Sequence variants of an antibody Fv against a YdhG-like domain-containing protein

The target is a YdhG-like domain-containing protein from Bacteroidota: MQKTKPKDIDEYISGFPKNIQDHLQEIRNTVKNAAPDATEAIKYDMPTFMLSGNLVHFAAFKNHIGFYPVPRNSDEFKEELSDFKGEKSTVQFSFDKPLPLDLIDRIVRYQVKKNLGK

The starting Fv, with VH and VL each numbered sequentially: VH: EVQLVESGGGLVQPGGSLRLSCAASGFTFDESFMNWVRQAPGKGLEWVGQIRHTGYGYTTHYAESVKGRFTISRDDSKNSLYLQMNSLKTEDTAVYYCARYFGPFDPEVAYWGQGTTVTVSS VL: DIVMTQTPLSLSVTPGQPASISCKSSQSLQDFDGENELNWVLQKPGQSPQRLIYEASKRDSGVPDRFSGSGSGTDFTLKISRVEAEDVGVYYCMQIYDPITFGQGTKLEIK

Structure prediction before any mutation:
């Protein structure tokens, strides 16, 4: 468990058990691949990618990864995201299931377009 | 729908103890930092303390005025927040609200309960 | 603790006229990435508080665009471009930088 505010994503990830570190690193790498021009930061006490402002955030919890924002109102994603717990712009990826890395990649690419005005 | 319902308020003598509860529903409680905020009669809002989520080890922080006397806890399996108040003083008389802080990347409104009244009087 | 100083403490405004509320913090509320950890909260008569503005300038969902927040670092302002009867209540600035403190509140009344 992370007990203090980390200075970067490396420090954030290092505060967790190895299996959770592996999940966090998978998401981090998926975001990097989908948004190669984005930079890393810690915002609101969680891993954040920046590209013309905040792009996406993610964090580890007891039994899941939280990922934010997600486009639940988009016709492209609305049916697929309905299978996941969360609020209007958040999603939970349970540790009981494989991370949906293809979905994460598509969401990040959607958020890149939104941030860049396309 | 989001609900935060405080309970456990009442009349207590100085030096006494009281335990407040907050039942939460309609949001991801286990992803939330949770706060207690109070308002003395005819006065402004005063933050009492905060408890963070499991990602930060459930760490707590308190206003100086209550440190050492009040203890915040949570039970994520019950979506519940608690405030244990010991060594109560007359200046602790207030309406006590529980409040959700969820973070600034979601434009949804932060939520506050209706409050529960604590009166500390002889 | 970060001290939040709010002025004025009371406003009486003719409907349709602007209102402005100042909030100063004893230290910067700006994080490393430039975001200001400052909220504005309204408590209407007989109601629980509700957030209007987060990150100094971003309106919550459902908040009318006549409300605007501005400022950075230690100096922040809430403006209401055209006050309406439903805007009566007490406005608080609230820092969430470390850990949380409120200003004294500004009571807004209709003249």
């Amino acid at each position: 468990m992370q007990k203090t505010k980390p200075k970067d994503i490396d420090e954030y990830i290092s505060g967790f058990p190895k299996n959770i570190q592996d999940h966090l690193q998978e998401i981090r790498n998926t975001v990097k691949n989908a948004a190669p021009d984005a930079t890393e930061a810690i915002k609101y006490d969680m891993p954040t990618f920046m590209l013309s402002g905040n792009l996406v955030h993610f964090a580890a919890f007891k039994n899941h990864i939280g990922f934010y924002p997600v486009p639940r109102n988009s016709d492209e994603f609305k049916e697929e995201l309905s299978d996941f717990k969360g609020e209007k712009s958040t999603v939970q990826f349970s540790f009981d299931k494989p991370l949906p890395l293809d979905l994460i990649d598509r969401i990040v690419r959607y958020q890149v377009k939104k941030n860049l005005g396309k | 729908e989001v609900q935060l319902v405080e309970s456990g308020g009442g009349l207590v003598q100085p030096g006494g103890s009281l335990r407040l509860s907050c039942a939460a529903s309609g949001f991801t409680f286990d992803e939330s930092f949770m706060n207690w905020v109070r308002q003395a009669p005819g006065k402004g809002l005063e933050w009492v303390g905060q408890i963070r989520h499991t990602g930060y080890g459930y760490t707590t922080h308190y206003a100086e005025s209550v440190k050492g006397r009040f203890t915040i806890s949570r039970d994520d399996s019950k979506n519940s927040l608690y405030l244990q108040m010991n060594s109560l003083k007359t200046e602790d008389t207030a309406v006590y609200y529980c409040a959700r802080y969820f973070g600034p990347f979601d434009p949804e409104v932060a939520y506050w309960g209706q409050g529960t009244t604590v009166t500390v009087s002889s | 603790d970060i001290v939040m100083t709010q002025t004025p403490l009371s406003l009486s405004v003719t409907p349709g006229q602007p209102a402005s509320i100042s909030c100063k913090s004893s230290q910067s509320l700006q994080d490393f990435d430039g975001e200001n950890e400052l909220n504005w909260v309204l408590q209407k008569p007989g109601q629980s508080p509700q957030r209007l503005i987060y990150e100094a300038s971003k309106r919550d969902s459902g908040v009318p665009d006549r409300f605007s927040g501005s400022g950075s670092g230690t100096d922040f302002t809430l403006k209401i471009s055209r006050v309406e009867a439903e805007d009566v209540g007490v406005y608080y600035c609230m820092q969430i930088y470390d850990p949380i403190t409120f200003g004294q509140g500004t009571k807004l009344e209709i003249k």

All structures and outcomes here are inferred from computational predictions, and none is measured.

1. The first swap is VH E108->F, in CDR-H3. The glutamate rests against target K88 and lies near target E87, another acid. The E108->F mutant is predicted to bind more avidly than the starting design. The phenylalanine finds no steady partner, although VH Y56 gains a contact with target T4. The benefit probably comes from relieving repulsion between the negative charges. This variant becomes the incumbent.

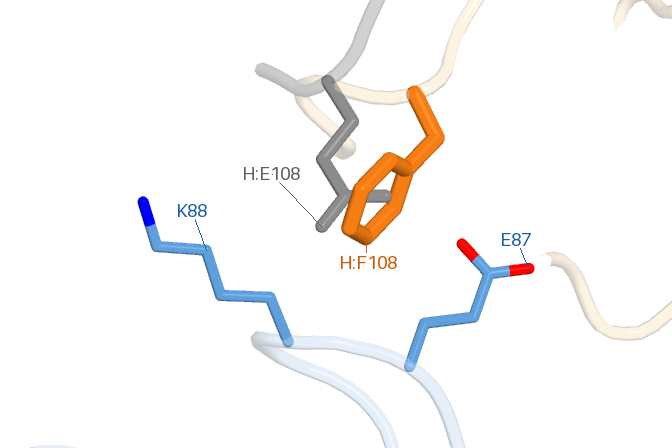
VH E108->F beside target E87 and K88, with the old side chain in gray, the new one in orange and target residues in blue. Here and below, any dashes link polar atoms that lie close in one sampled model; a bond that most other predictions lack is treated as absent in the text.

2. This variant combines VH E31->N and VH Y56->H. In CDR-H1, E31 lies against target F61, Y68 and Q92 and hydrogen-bonds to target H64, Y68 and Q92. In CDR-H2, Y56 touches target T4, P6 and D45 and hydrogen-bonds to the D45 backbone. Owing to these swaps, the modelled complex weakens greatly. The Fv can no longer be placed with confidence. Lost hydrogen bonds are a plausible cause, but neither swap can be singled out. The incumbent stays.

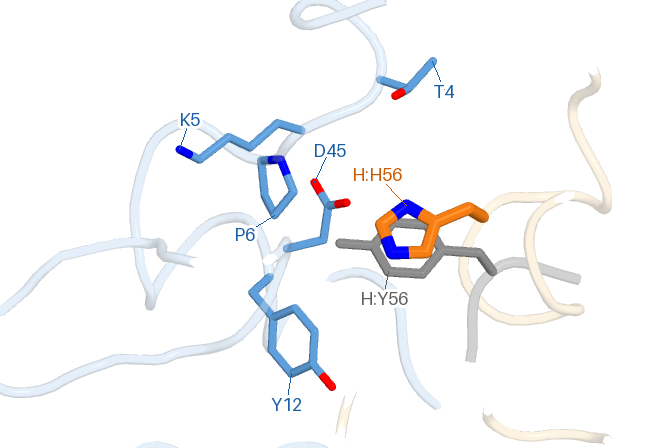
VH Y56->H with target T4, K5, P6, Y12 and D45.

3. VH T28->K changes a CDR-H1 threonine that sits against target loop residues G86 and E87, hydrogen-bonding to E87 through both side chain and backbone. For the T28->K variant, the predicted affinity declines sharply. No reliable binding geometry emerges. Lysine might seem a good match for a glutamate, but its long, flexible chain probably cannot reproduce the close bond made by the threonine hydroxyl. T28 is kept.

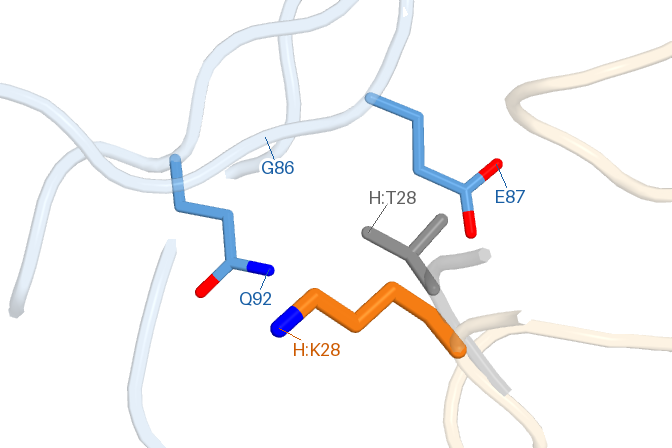
VH T28->K with target G86, E87 and Q92.

4. VH D30->R reverses the charge of a CDR-H1 residue that only grazes target F61, H64 and Q92. When D30->R is introduced into the incumbent, predicted binding is severely weakened. The placement of the Fv becomes uncertain, which the aspartate's light contacts do not explain. Arginine may be too bulky or unsuitably charged so close to the bonds made by VH E31. The swap is dropped.

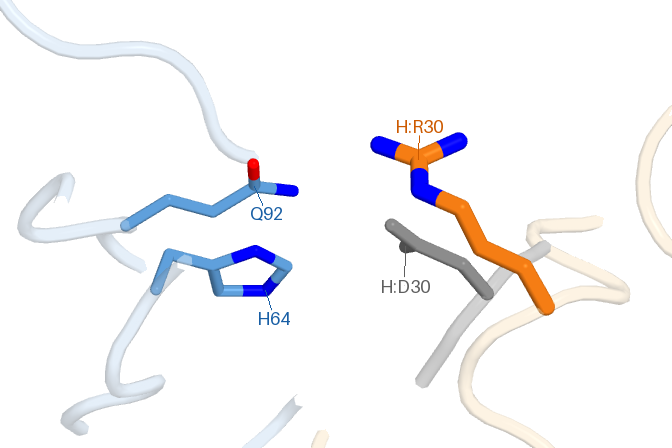
VH D30->R with target H64 and Q92.

5. VH H53->W enlarges the CDR-H2 ring that leans on target F61. Adding H53->W to the binder is expected to make binding much weaker. The prediction yields no dependable structure to inspect. Tryptophan generally pairs well with phenylalanine, so the result suggests that this site depends on the particular shape or polarity of histidine. The incumbent is unchanged.

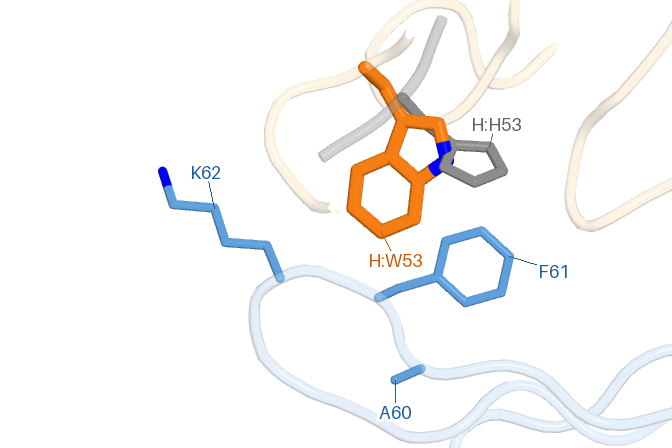
VH H53->W with target A60, F61 and K62.

6. VH F105->A removes a CDR-H3 ring that lies against target strand residues H57 and Y68. The F105->A mutant is predicted to bind about as well as the incumbent. The alanine merely brushes target T90, so the ring apparently contributes less than its contacts would suggest. With no clear gain from the swap, F105 stays.

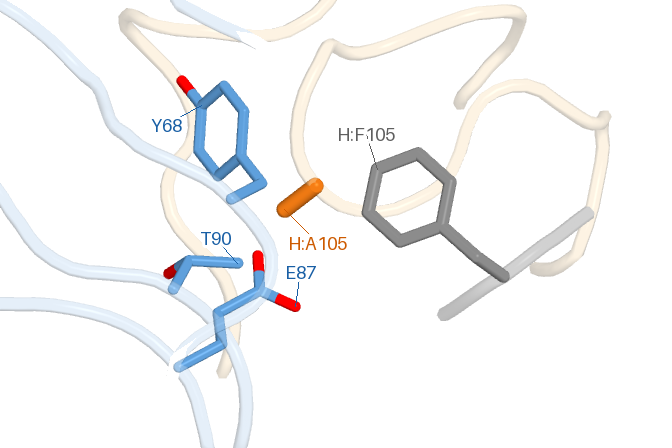
VH F105->A with target Y68, E87 and T90, the old binder superimposed on the new pose.

7. VH H53->F and VH F108->N come together. The histidine contacts target F61, while the phenylalanine has no lasting partner on the target. Owing to this pair, the computed complex weakens markedly. No trustworthy arrangement of the chains results. The histidine swap is the likelier cause, given the tryptophan variant, but a contribution from N108 cannot be excluded. Neither swap is carried forward.

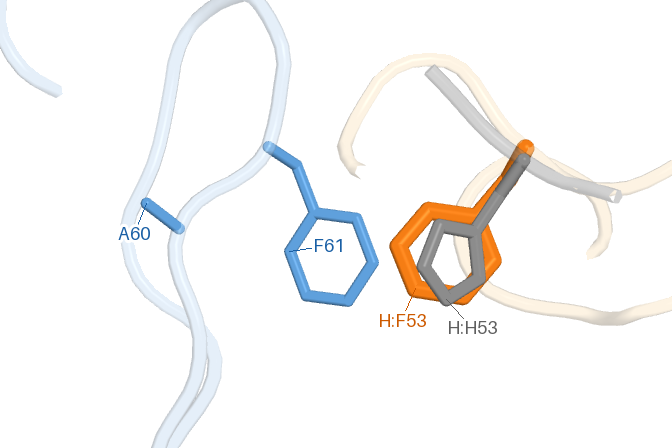
VH H53->F with target A60 and F61, the variant superimposed on the earlier design's pose.

8. VH H53->N replaces the ring beside target F61 with a small amide, and VH F108->E restores the starting glutamate where phenylalanine makes no steady contact. For this variant, the predicted affinity declines steeply. The binding geometry is again unresolved. Loss of ring packing and renewed repulsion from target E87 could both contribute, and their effects cannot be separated. The incumbent stands.

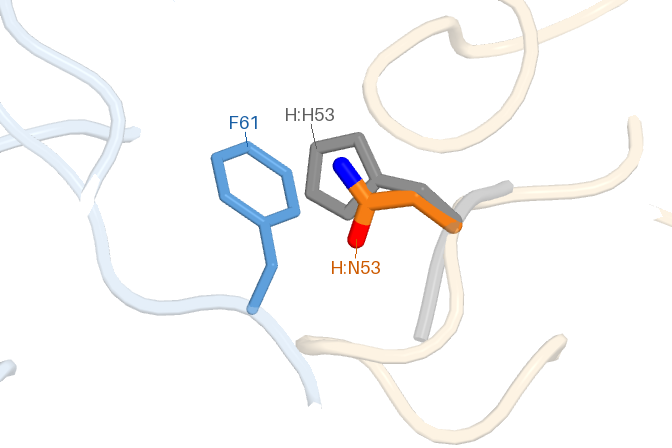
VH H53->N with target F61.

9. VH E31->V puts a short, nonpolar side chain in place of the glutamate that touches target F61 and hydrogen-bonds to target H64, Y68 and Q92. When E31->V is introduced into the incumbent, modelled binding is greatly weakened. The Fv finds no convincing position. Valine's side chain cannot make any of those bonds, which suggests that this polar network anchors the interface. E31 is retained.

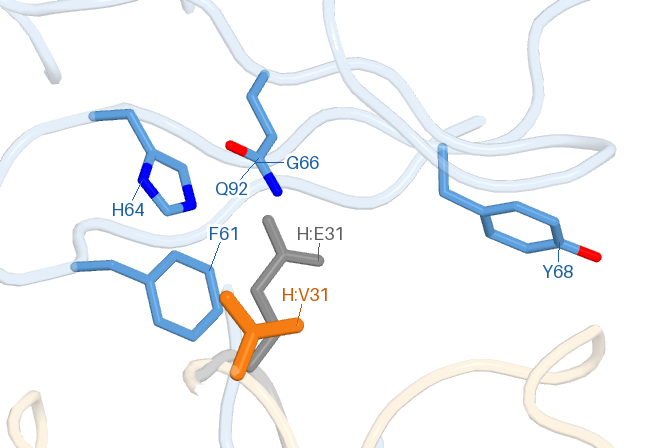
VH E31->V with target F61, H64, G66, Y68 and Q92.

10. VL F32->K and VL D33->L alter neighbours in CDR-L1, where the phenylalanine touches target K7 and the aspartate touches target K43. Adding both swaps is expected to make binding tighter. VL K32 hydrogen-bonds to the backbone of target K7, and VL L33 settles against target A41 and K43, while VH T28 loses contact with target G86. The new bond may help, as may leucine's fit against alanine and the hydrocarbon stem of lysine, but the credit belongs to the pair. Both swaps join the incumbent.

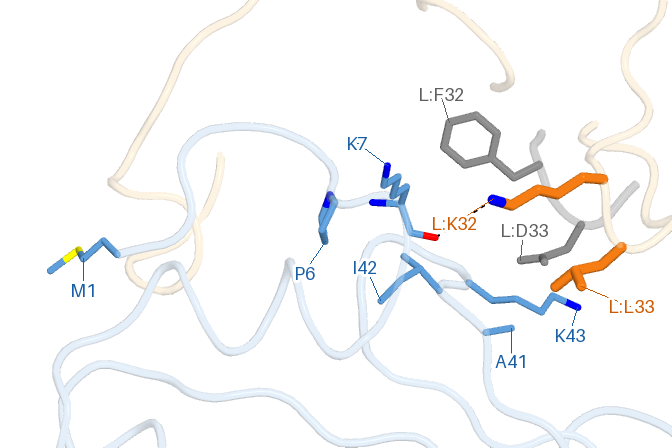
VL F32->K and VL D33->L with target M1, P6, K7, A41, I42 and K43.

11. VH T54->S trims a methyl group from a CDR-H2 residue resting on target K62. The T54->S mutant is predicted to bind more avidly than the incumbent. Serine keeps that contact and adds a hydrogen bond to the K62 backbone. The Fv also shifts: VH T28 regains target G86 and VH D30 hydrogen-bonds to target Q92, while VH Y56 and VL E35 lose packing against target Q2 and K43, respectively. The smaller side chain may let the loops seat more favourably. S54 is carried forward.

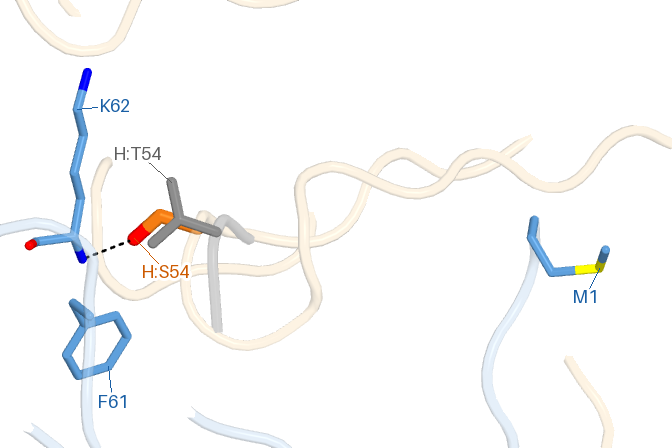
VH T54->S with target M1, F61 and K62.

12. VL L33->I moves the branch point of the side chain lying against target A41 and K43. With L33->I, the modelled complex stays about as stable as before. Isoleucine touches the same residues, suggesting that this patch accepts either aliphatic shape. The incumbent keeps its leucine.

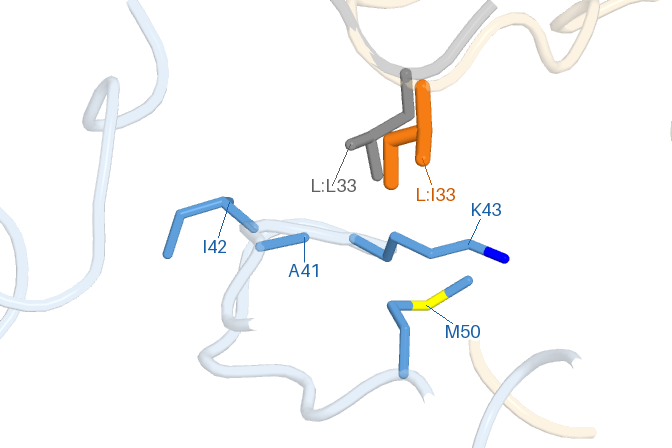
VL L33->I with target A41, I42, K43 and M50.

13. VH F33->Y adds a hydroxyl to a CDR-H1 ring that abuts target D45. For the F33->Y variant, the predicted affinity improves. The tyrosine hydrogen-bonds to that aspartate, and new packing appears between VH E31 and target H64 and between VH F105 and target Y44. The carboxylate is probably better served by a hydrogen-bond donor than by a bare ring. This variant becomes the incumbent.

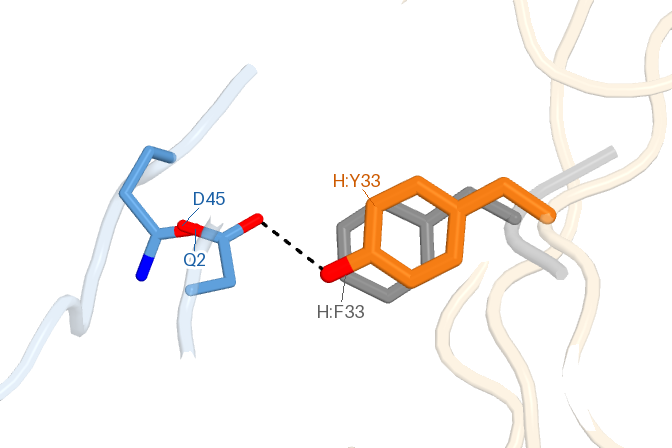
VH F33->Y with target Q2 and D45.

14. VH Y33->N exchanges the tyrosine bonded to target D45 for a shorter polar residue. When Y33->N is introduced into the incumbent, predicted binding is weakened. The asparagine makes no consistent contact, VH F105 parts from target M46, and VH F108 loses a contact it has by now formed with target T90. Asparagine can donate a hydrogen bond but probably lacks the reach. Y33 stays.

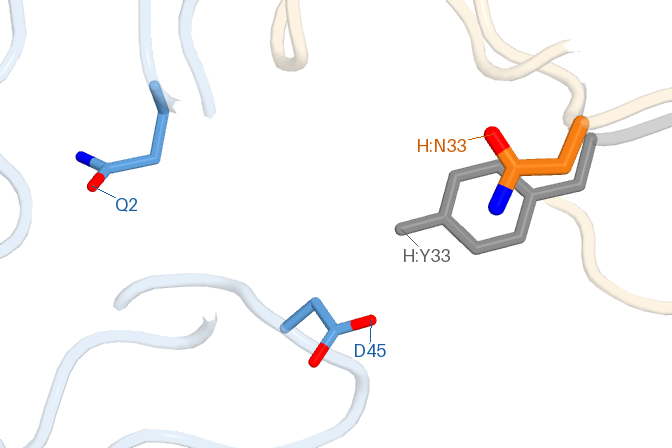
VH Y33->N with target Q2 and D45.

The best design overall is variant 13, which is predicted to bind far better than the start. It carries VH F33->Y, T54->S and E108->F, with VL F32->K and D33->L.

Its sequence: VH: EVQLVESGGGLVQPGGSLRLSCAASGFTFDESYMNWVRQAPGKGLEWVGQIRHSGYGYTTHYAESVKGRFTISRDDSKNSLYLQMNSLKTEDTAVYYCARYFGPFDPFVAYWGQGTTVTVSS VL: DIVMTQTPLSLSVTPGQPASISCKSSQSLQDKLGENELNWVLQKPGQSPQRLIYEASKRDSGVPDRFSGSGSGTDFTLKISRVEAEDVGVYYCMQIYDPITFGQGTKLEIK

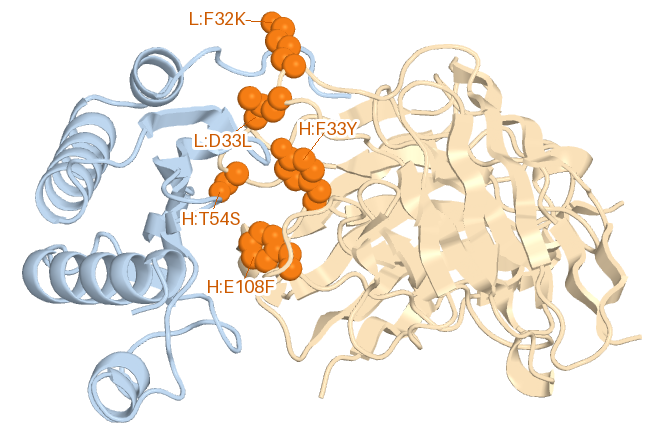
The whole final complex, with the target in pale blue, the binder in pale orange and the side chains that differ from the start as orange spheres.

Against this target, the predictions favor closely fitted polar contacts from CDR-H1 and CDR-H2. The interface appears to rest on a threonine at VH 28 for target E87, a glutamate at VH 31 for target H64, Y68 and Q92, and a histidine at VH 53 for target F61. It benefits from a long hydrogen-bond donor, tyrosine, at VH 33 for target D45, and from a small one, serine, at VH 54 for the target K62 backbone. In CDR-L1, the favored pairing is lysine at VL 32 with leucine or isoleucine at VL 33.

VH 105 tolerates alanine in the one background tried. The salt bridges from VH R100 to target E87 and from VL E35 to target K43 persist in the final model, as does VH Y56 against target D45, but no variant isolates their worth. The predictions argue against an acid at VH 108, lysine at VH 28, arginine in place of VH D30, a short side chain at VH 33, and replacing VH E31 or H53.